# Designing a minibinder against the DOMON domain of Y73F4A.2

The target was the DOMON domain of *Caenorhabditis elegans* protein Y73F4A.2.

Target sequence: SDFEVYWRFANNSINMQFMNTDIKNNEWTGVGFGDDKNNFVGVFFMVSNNQVTVRTGSTTQHGPPTFTQSGTNTASVSTQALNYFPEDKTMSAVVQIPIQFNGRSLQSCQKWRFVKSG

Starting binder: MKTKDEKLLEVLAENPGAFEPVTDDAEVEYDYPNGFARIVVSGNEPVVQVDAAFFAELFALADELDAEEAA

All structures and binding outcomes described here were computed, and none was measured.

## Design 1

The starting binder, the first parent, had no reliable pose from which to read contacts. It received the loop swap Phe36Tyr and the strand swaps Ser42Asn and Val50Pro. By the model, binding became less likely. No dependable pose emerged to explain why.

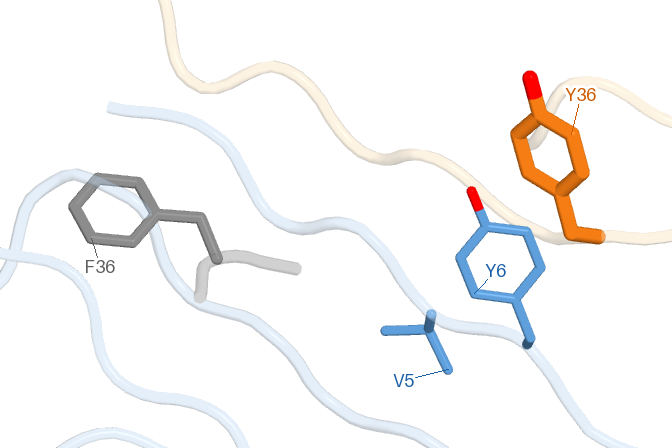
Phe36Tyr near target Val5 and Tyr6, with the old side chain gray, the new one orange and target residues blue. In every panel, a dashed line is a polar contact in that particular model; a bond that most other predictions lack is treated as absent in the text.

## Design 2

The same parent received Val41Ile in strand 3, Val50Ile in strand 4 and Ala52Leu in helix 2. The model found this design far more likely to bind, and it became the parent.

Ile41 lay against target Phe3 and Phe114, Ile50 against target Trp7 and Trp112, and Leu52 among target Trp7, Phe9, Ile14, Leu106 and Gln107. All three also made backbone hydrogen bonds. The larger aliphatic side chains probably covered this hydrophobic surface better, though no single swap could take the credit.

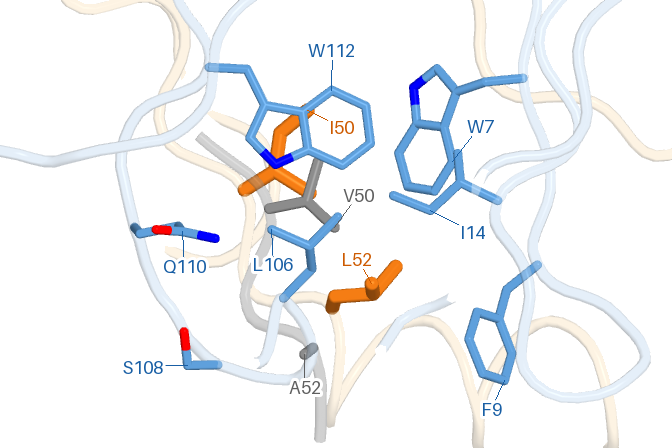
Ala52Leu and Val50Ile with target Trp7, Phe9, Ile14, Leu106 and Trp112.

## Design 3

Ala37Asp changed a loop residue that touched target Trp7 and paired with its backbone. Predicted binding became more likely, and the swap was carried forward.

Asp37 made a backbone hydrogen bond to target Arg8. Binder Ile39 now paired with target Trp7 and binder Ile41 with target Val5, while binder Val40 met target Tyr6. This realignment of strand 3 apparently outweighed losses that included binder Arg38's salt bridge to target Glu4.

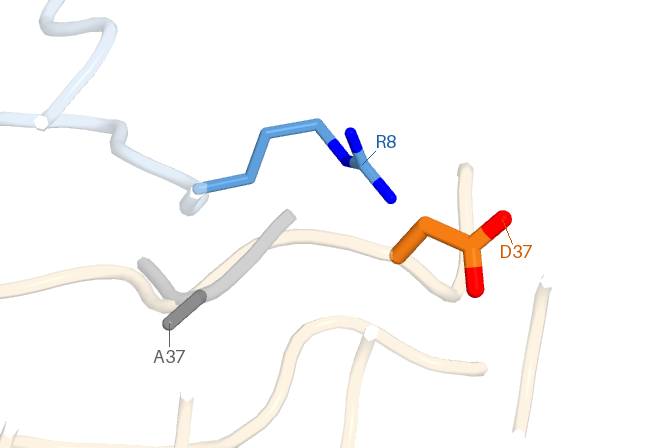
Ala37Asp beside target Arg8.

## Design 4

Leu9Ala, Gly17Asp and Glu45Gly altered peripheral positions. Leu9 had no lasting contact, Gly17 grazed target Cys109, and Glu45 grazed target Phe3, Phe114 and Lys116. The design was modelled as slightly less likely to bind, so the parent stayed. Asp17 made no stable contact and binder Ala53 left target Gln107, but the cause was unclear.

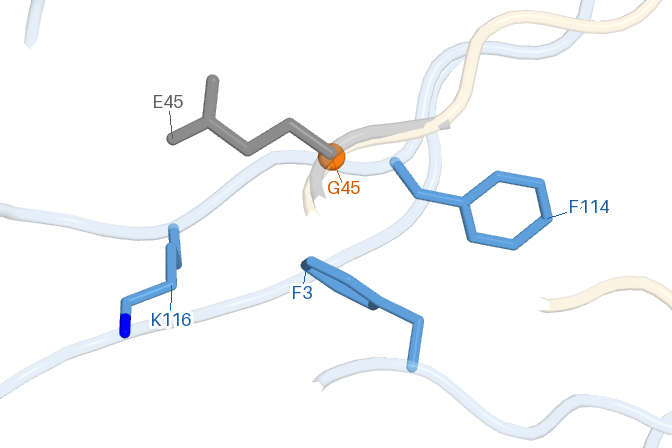
Glu45Gly near target Phe3, Phe114 and Lys116.

## Design 5

Asp37Ala came with Ser42Thr, Glu45Gly and Pro46Ala. Asp37 had bonded to target Arg8, Pro46 had rested on target Phe3 and Phe114, and the other two made glancing contacts. The model judged binding less likely.

Ala46 kept its backbone bond to target Phe114 but lost the proline's packing, and strand 3 returned to its earlier alignment. Either change could have contributed.

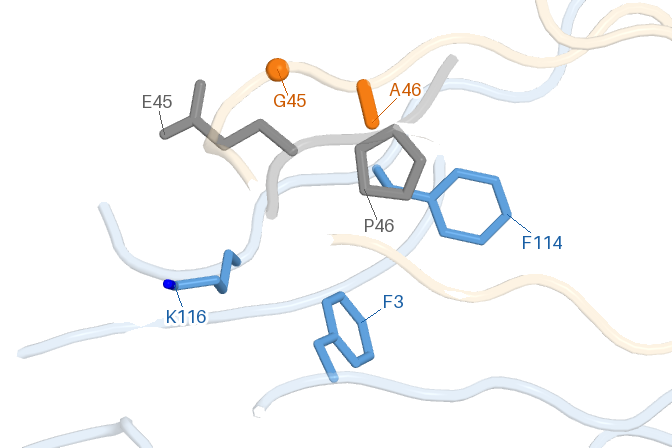
Pro46Ala and Glu45Gly with target Phe3, Phe114 and Lys116.

## Design 6

Phe36Gln alone replaced a loop residue with no persistent target contact. By the model, the design was probably less likely to bind, and it was dropped. Glutamine made no lasting contact either, so the interface offered no explanation.

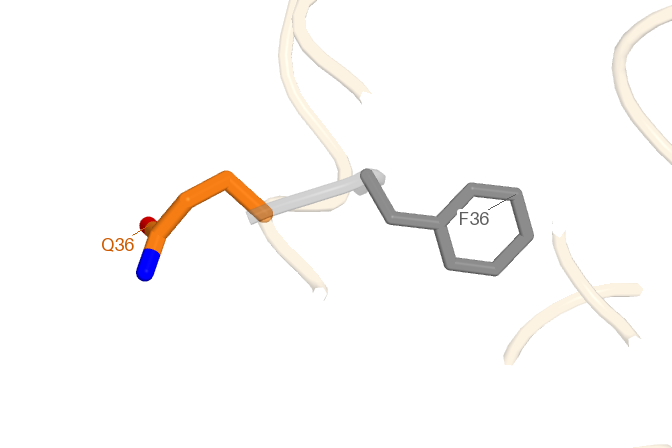
Phe36Gln, with no target residue close enough to draw.

## Design 7

Ile41Val, Pro46Ala and Ile50Val trimmed side chains that together covered target Phe3, Trp7, Trp112 and Phe114. Binding came out less likely in the model.

Val50 retained its predecessor's contacts, but Ala46 lost its packing and Val41 moved from target Trp7 toward Phe3 as strand 3 slipped back. Thinner coverage of the aromatic rings was a plausible cause.

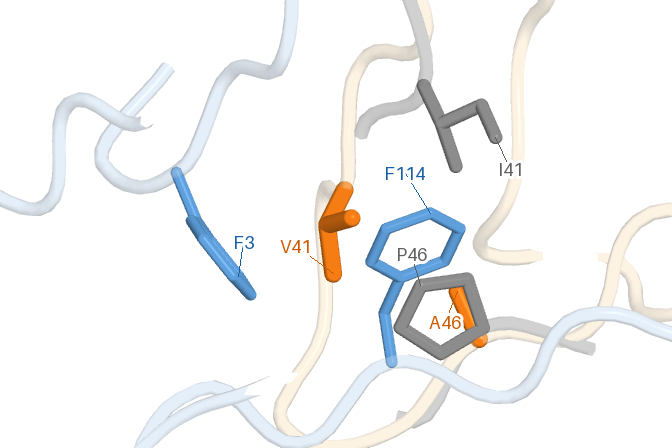
Ile41Val and Pro46Ala with target Phe3 and Phe114.

## Design 8

This design combined Asp5Thr, Asp37Ala, Ile41Val and Ile50Val. Asp5 had no regular partner, Asp37 bonded to target Arg8, and both isoleucines touched target Trp7. The model rated it less likely to bind than the parent.

Val50 still reached both target tryptophans, but Val41's side chain met only target Phe3. Binder Ile39 and Gly43 lost backbone bonds to target Trp7 and Asp2, suggesting poorer strand pairing.

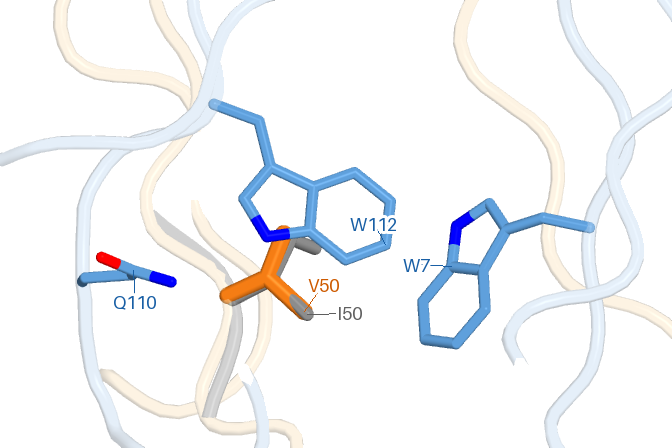
Ile50Val with target Trp7, Gln110 and Trp112.

## Design 9

Glu20Lys and Phe36Gln changed residues without stable contacts, while Asp37Ala replaced the partner of target Arg8 and Glu45Gly a light contact near target Phe114. Slightly more likely to bind by the model, this design became the parent.

Binder Ile41 gained target Trp112, and binder Asn44 settled against target Asp2. Ala37 only brushed target Arg8, yet strand 3 held its alignment, which therefore did not require Asp37. Three of these swaps had appeared in rejected designs, so their effects may have depended on context.

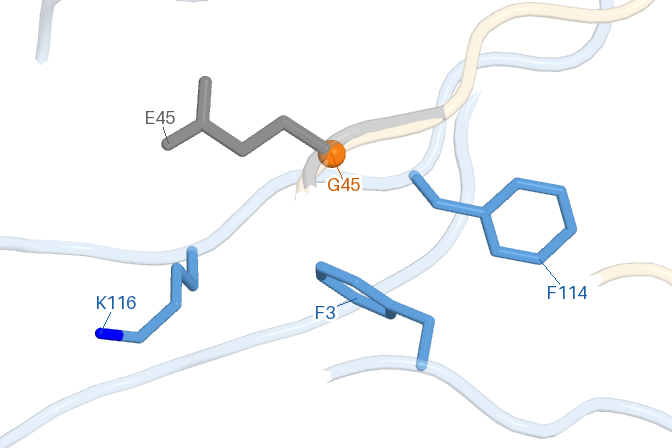
Glu45Gly beside target Phe3, Phe114 and Lys116.

## Design 10

Ile41Val and Pro46Ser changed two residues lying on target Phe114, while Ala62His changed a helix position without a regular partner. The design was about as likely to bind as the parent, by the model, and was not kept.

Ser46 retained only its backbone bond, and strand 3 slipped back. New contacts from binder residues 35–37 to target Tyr6, Trp7 and Arg8 may have compensated. Slippage thus did not always carry a predicted cost.

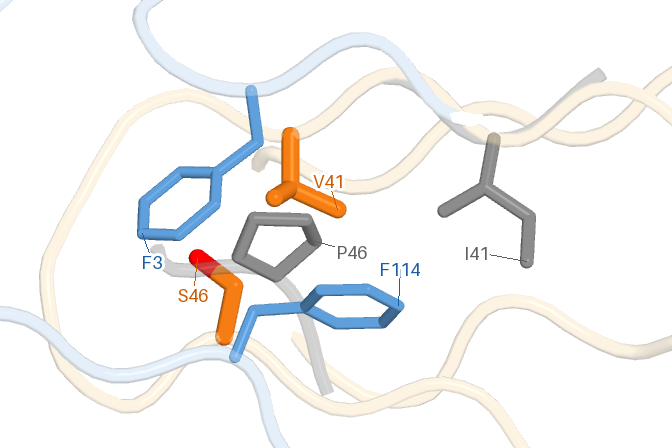
Ile41Val and Pro46Ser with target Phe3 and Phe114.

## Design 11

The strand swaps were Arg38Gln, Ile39His and Val48Trp. Arg38 had touched target Tyr6, while Ile39 and Val48 paired with target Trp7 and Trp112. Modelled binding became far less likely, and no reliable pose remained. A polar histidine or a bulky tryptophan may have disrupted the pairing strands, but no contacts were available to show this.

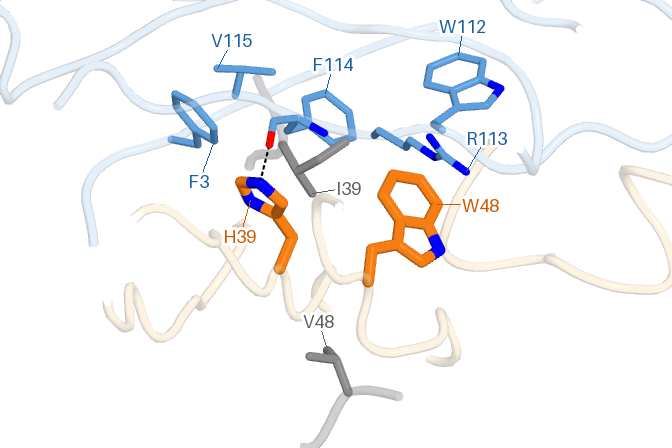
Ile39His and Val48Trp near target Phe3, Trp112 and Phe114.

## Design 12

Gly45Glu, Pro46Ala, Gln49Val and Leu52Pro came together. Gly45 and Pro46 had lain near target Phe114, Gln49 on target Cys109, and Leu52 in the hydrophobic patch around target Phe9. The model made this design far less likely to bind.

The pose shifted, Glu45 reached target His62, and Pro52 lost target Trp7, Ile14 and the backbone bond to target Ser108. Proline lacks both leucine's reach and an amide hydrogen, which could explain those losses.

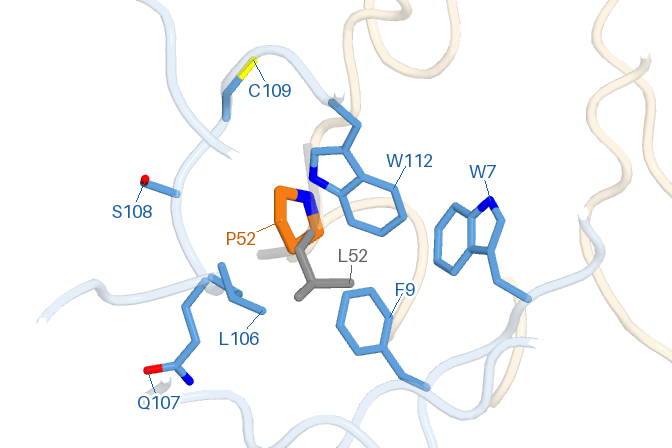
Leu52Pro with target Trp7, Phe9, Leu106 and Ser108.

## Design 13

Arg38Tyr, Ile39Trp, Val47Glu and Ile50Tyr altered both interface strands. Arg38 had touched target Tyr6, both isoleucines target Trp7, and Val47 target Lys111 and Arg113. Binding was predicted to be far less likely.

Glu47 formed salt bridges with both basic residues, and Trp39 kept its predecessor's contacts. Tyr50, however, left target Trp7 and hydrogen-bonded to the backbone of target Leu106 and Cys109, while binder Gln49 and Asp51 lost their packing. The aromatic replacements may have been too bulky.

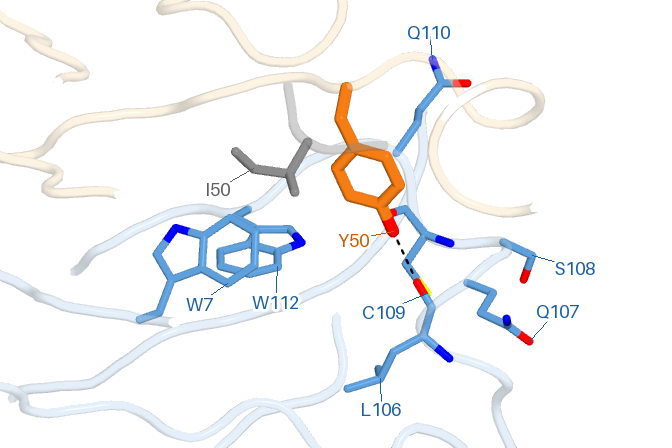
Ile50Tyr with target Trp7, Leu106, Cys109 and Trp112.

## Design 14

Arg38Tyr, Val48Met and Leu52Ser replaced partners of target Tyr6, Trp112 and the Phe9 patch, respectively. The result was far less likely to bind, by the model.

The binder moved, although Tyr38 still touched target Tyr6 and Met48 added target Phe114. Ser52 hydrogen-bonded to the target backbone but lost target Trp7 and Ile14. As with proline, the loss of leucine's hydrophobic packing was a likely contributor.

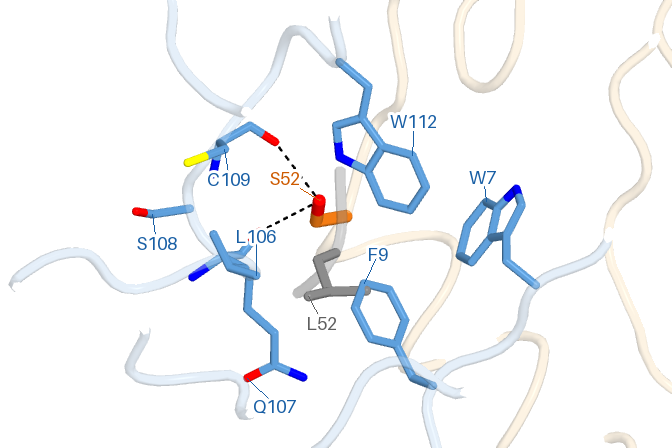
Leu52Ser with target Trp7, Phe9, Leu106 and Cys109.

## Design 15

The swaps were Arg38Leu, Gly43His and Phe59Ile. Arg38 had rested on target Tyr6, Gly43 paired with target Asp2 and Phe3, and Phe59 covered target Arg8 and Phe9. The computed likelihood of binding fell sharply.

Leu38 paired with the backbone of target Tyr6, and binder Ile39 lost target Trp7. His43 touched target Ser1 without glycine's backbone bonds, and Ile59 kept only target Phe9. Disturbed pairing and reduced helix packing may both have mattered.

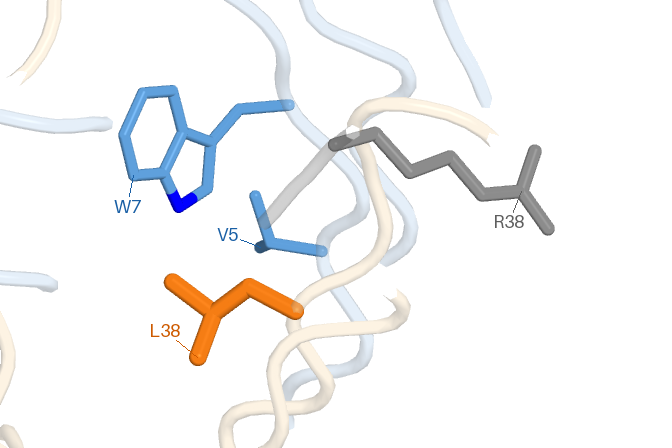
Arg38Leu near target Val5 and Trp7.

## Design 16

Ser42Asp alone changed a strand residue that only skimmed target Ser1 and Phe3. By the model, it left the design far less likely to bind.

Asp42 lay against target Ser1, close to the negative charge of target Asp2, and binder Ile39 and Ile41 lost their backbone bonds to target Trp7 and Val5. Charge repulsion probably unsettled the strand, so even a lightly contacting position could matter.

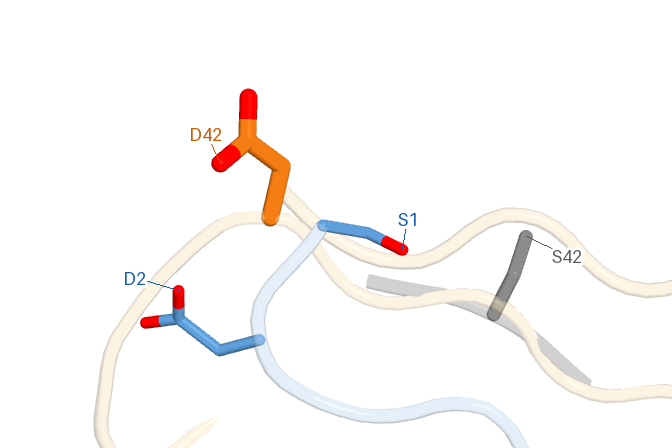
Ser42Asp beside target Ser1 and Asp2.

## Design 17

Ala37Leu, Val40Arg and Ala56Arg enlarged residues next to target Arg8, Tyr6 and Phe9, respectively. The model considered binding far less likely.

In a shifted pose, Leu37 paired with target Trp7, Arg40 met target Glu4, and Arg56 hydrogen-bonded to target Asn12 and Gln107. The long side chains may have displaced the binder, costing more than the new bonds supplied.

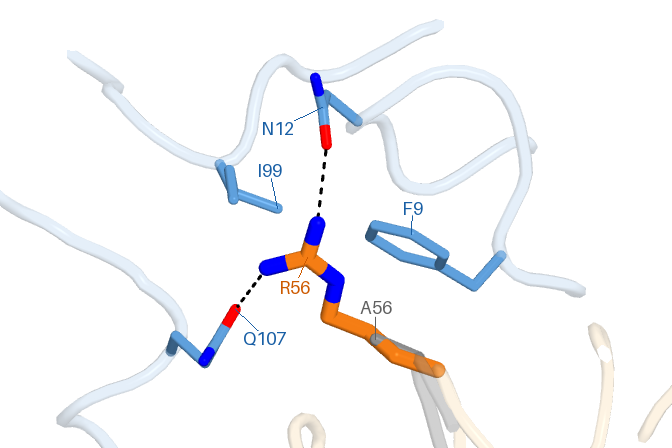
Ala56Arg with target Phe9, Asn12, Ile99 and Gln107.

## What the target wanted

Design 9 was the best overall, with a confident predicted interface, and was far more likely to bind than the start, by the model. It carried Glu20Lys, Phe36Gln, Val41Ile, Glu45Gly, Val50Ile and Ala52Leu.

Final binder: MKTKDEKLLEVLAENPGAFKPVTDDAEVEYDYPNGQARIVISGNGPVVQIDLAFFAELFALADELDAEEAA

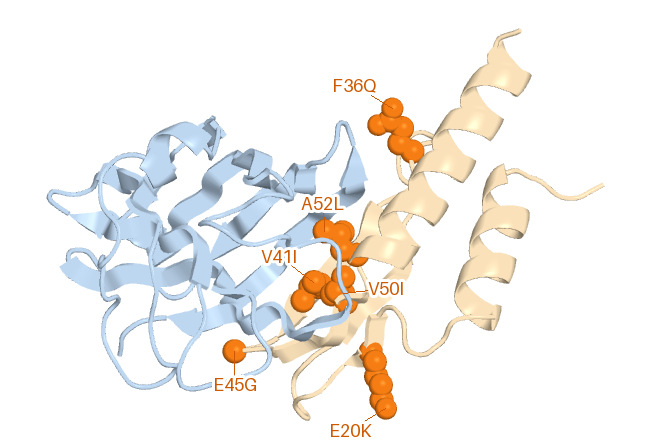
The final complex, with the target pale blue, the binder pale orange and side chains that differ from the start as orange spheres.

The predictions favored two paired strands, with binder residues 39, 41 and 43 bonding along target residues 2–7, and binder residues 48 and 50 along target residues 110–112. They favored aliphatic side chains over the target's aromatic surface: isoleucine at binder positions 39, 41 and 50, and leucine at 52. Binder Arg38 and Val40 covered target Tyr6, and binder Pro46 added packing that was sometimes dispensable. From the helix, binder Phe55, Ala56 and Phe59 covered target Trp7 and Phe9, while binder Asp63 formed a salt bridge with target Arg8.

The clearest thing to avoid, by the model, was a negative charge at binder position 42. On the weaker evidence of combined swaps, the predictions also disfavored proline or serine at 52 and bulky replacements at 39, 40, 43, 48, 50 and 56, even in designs that gained new polar contacts.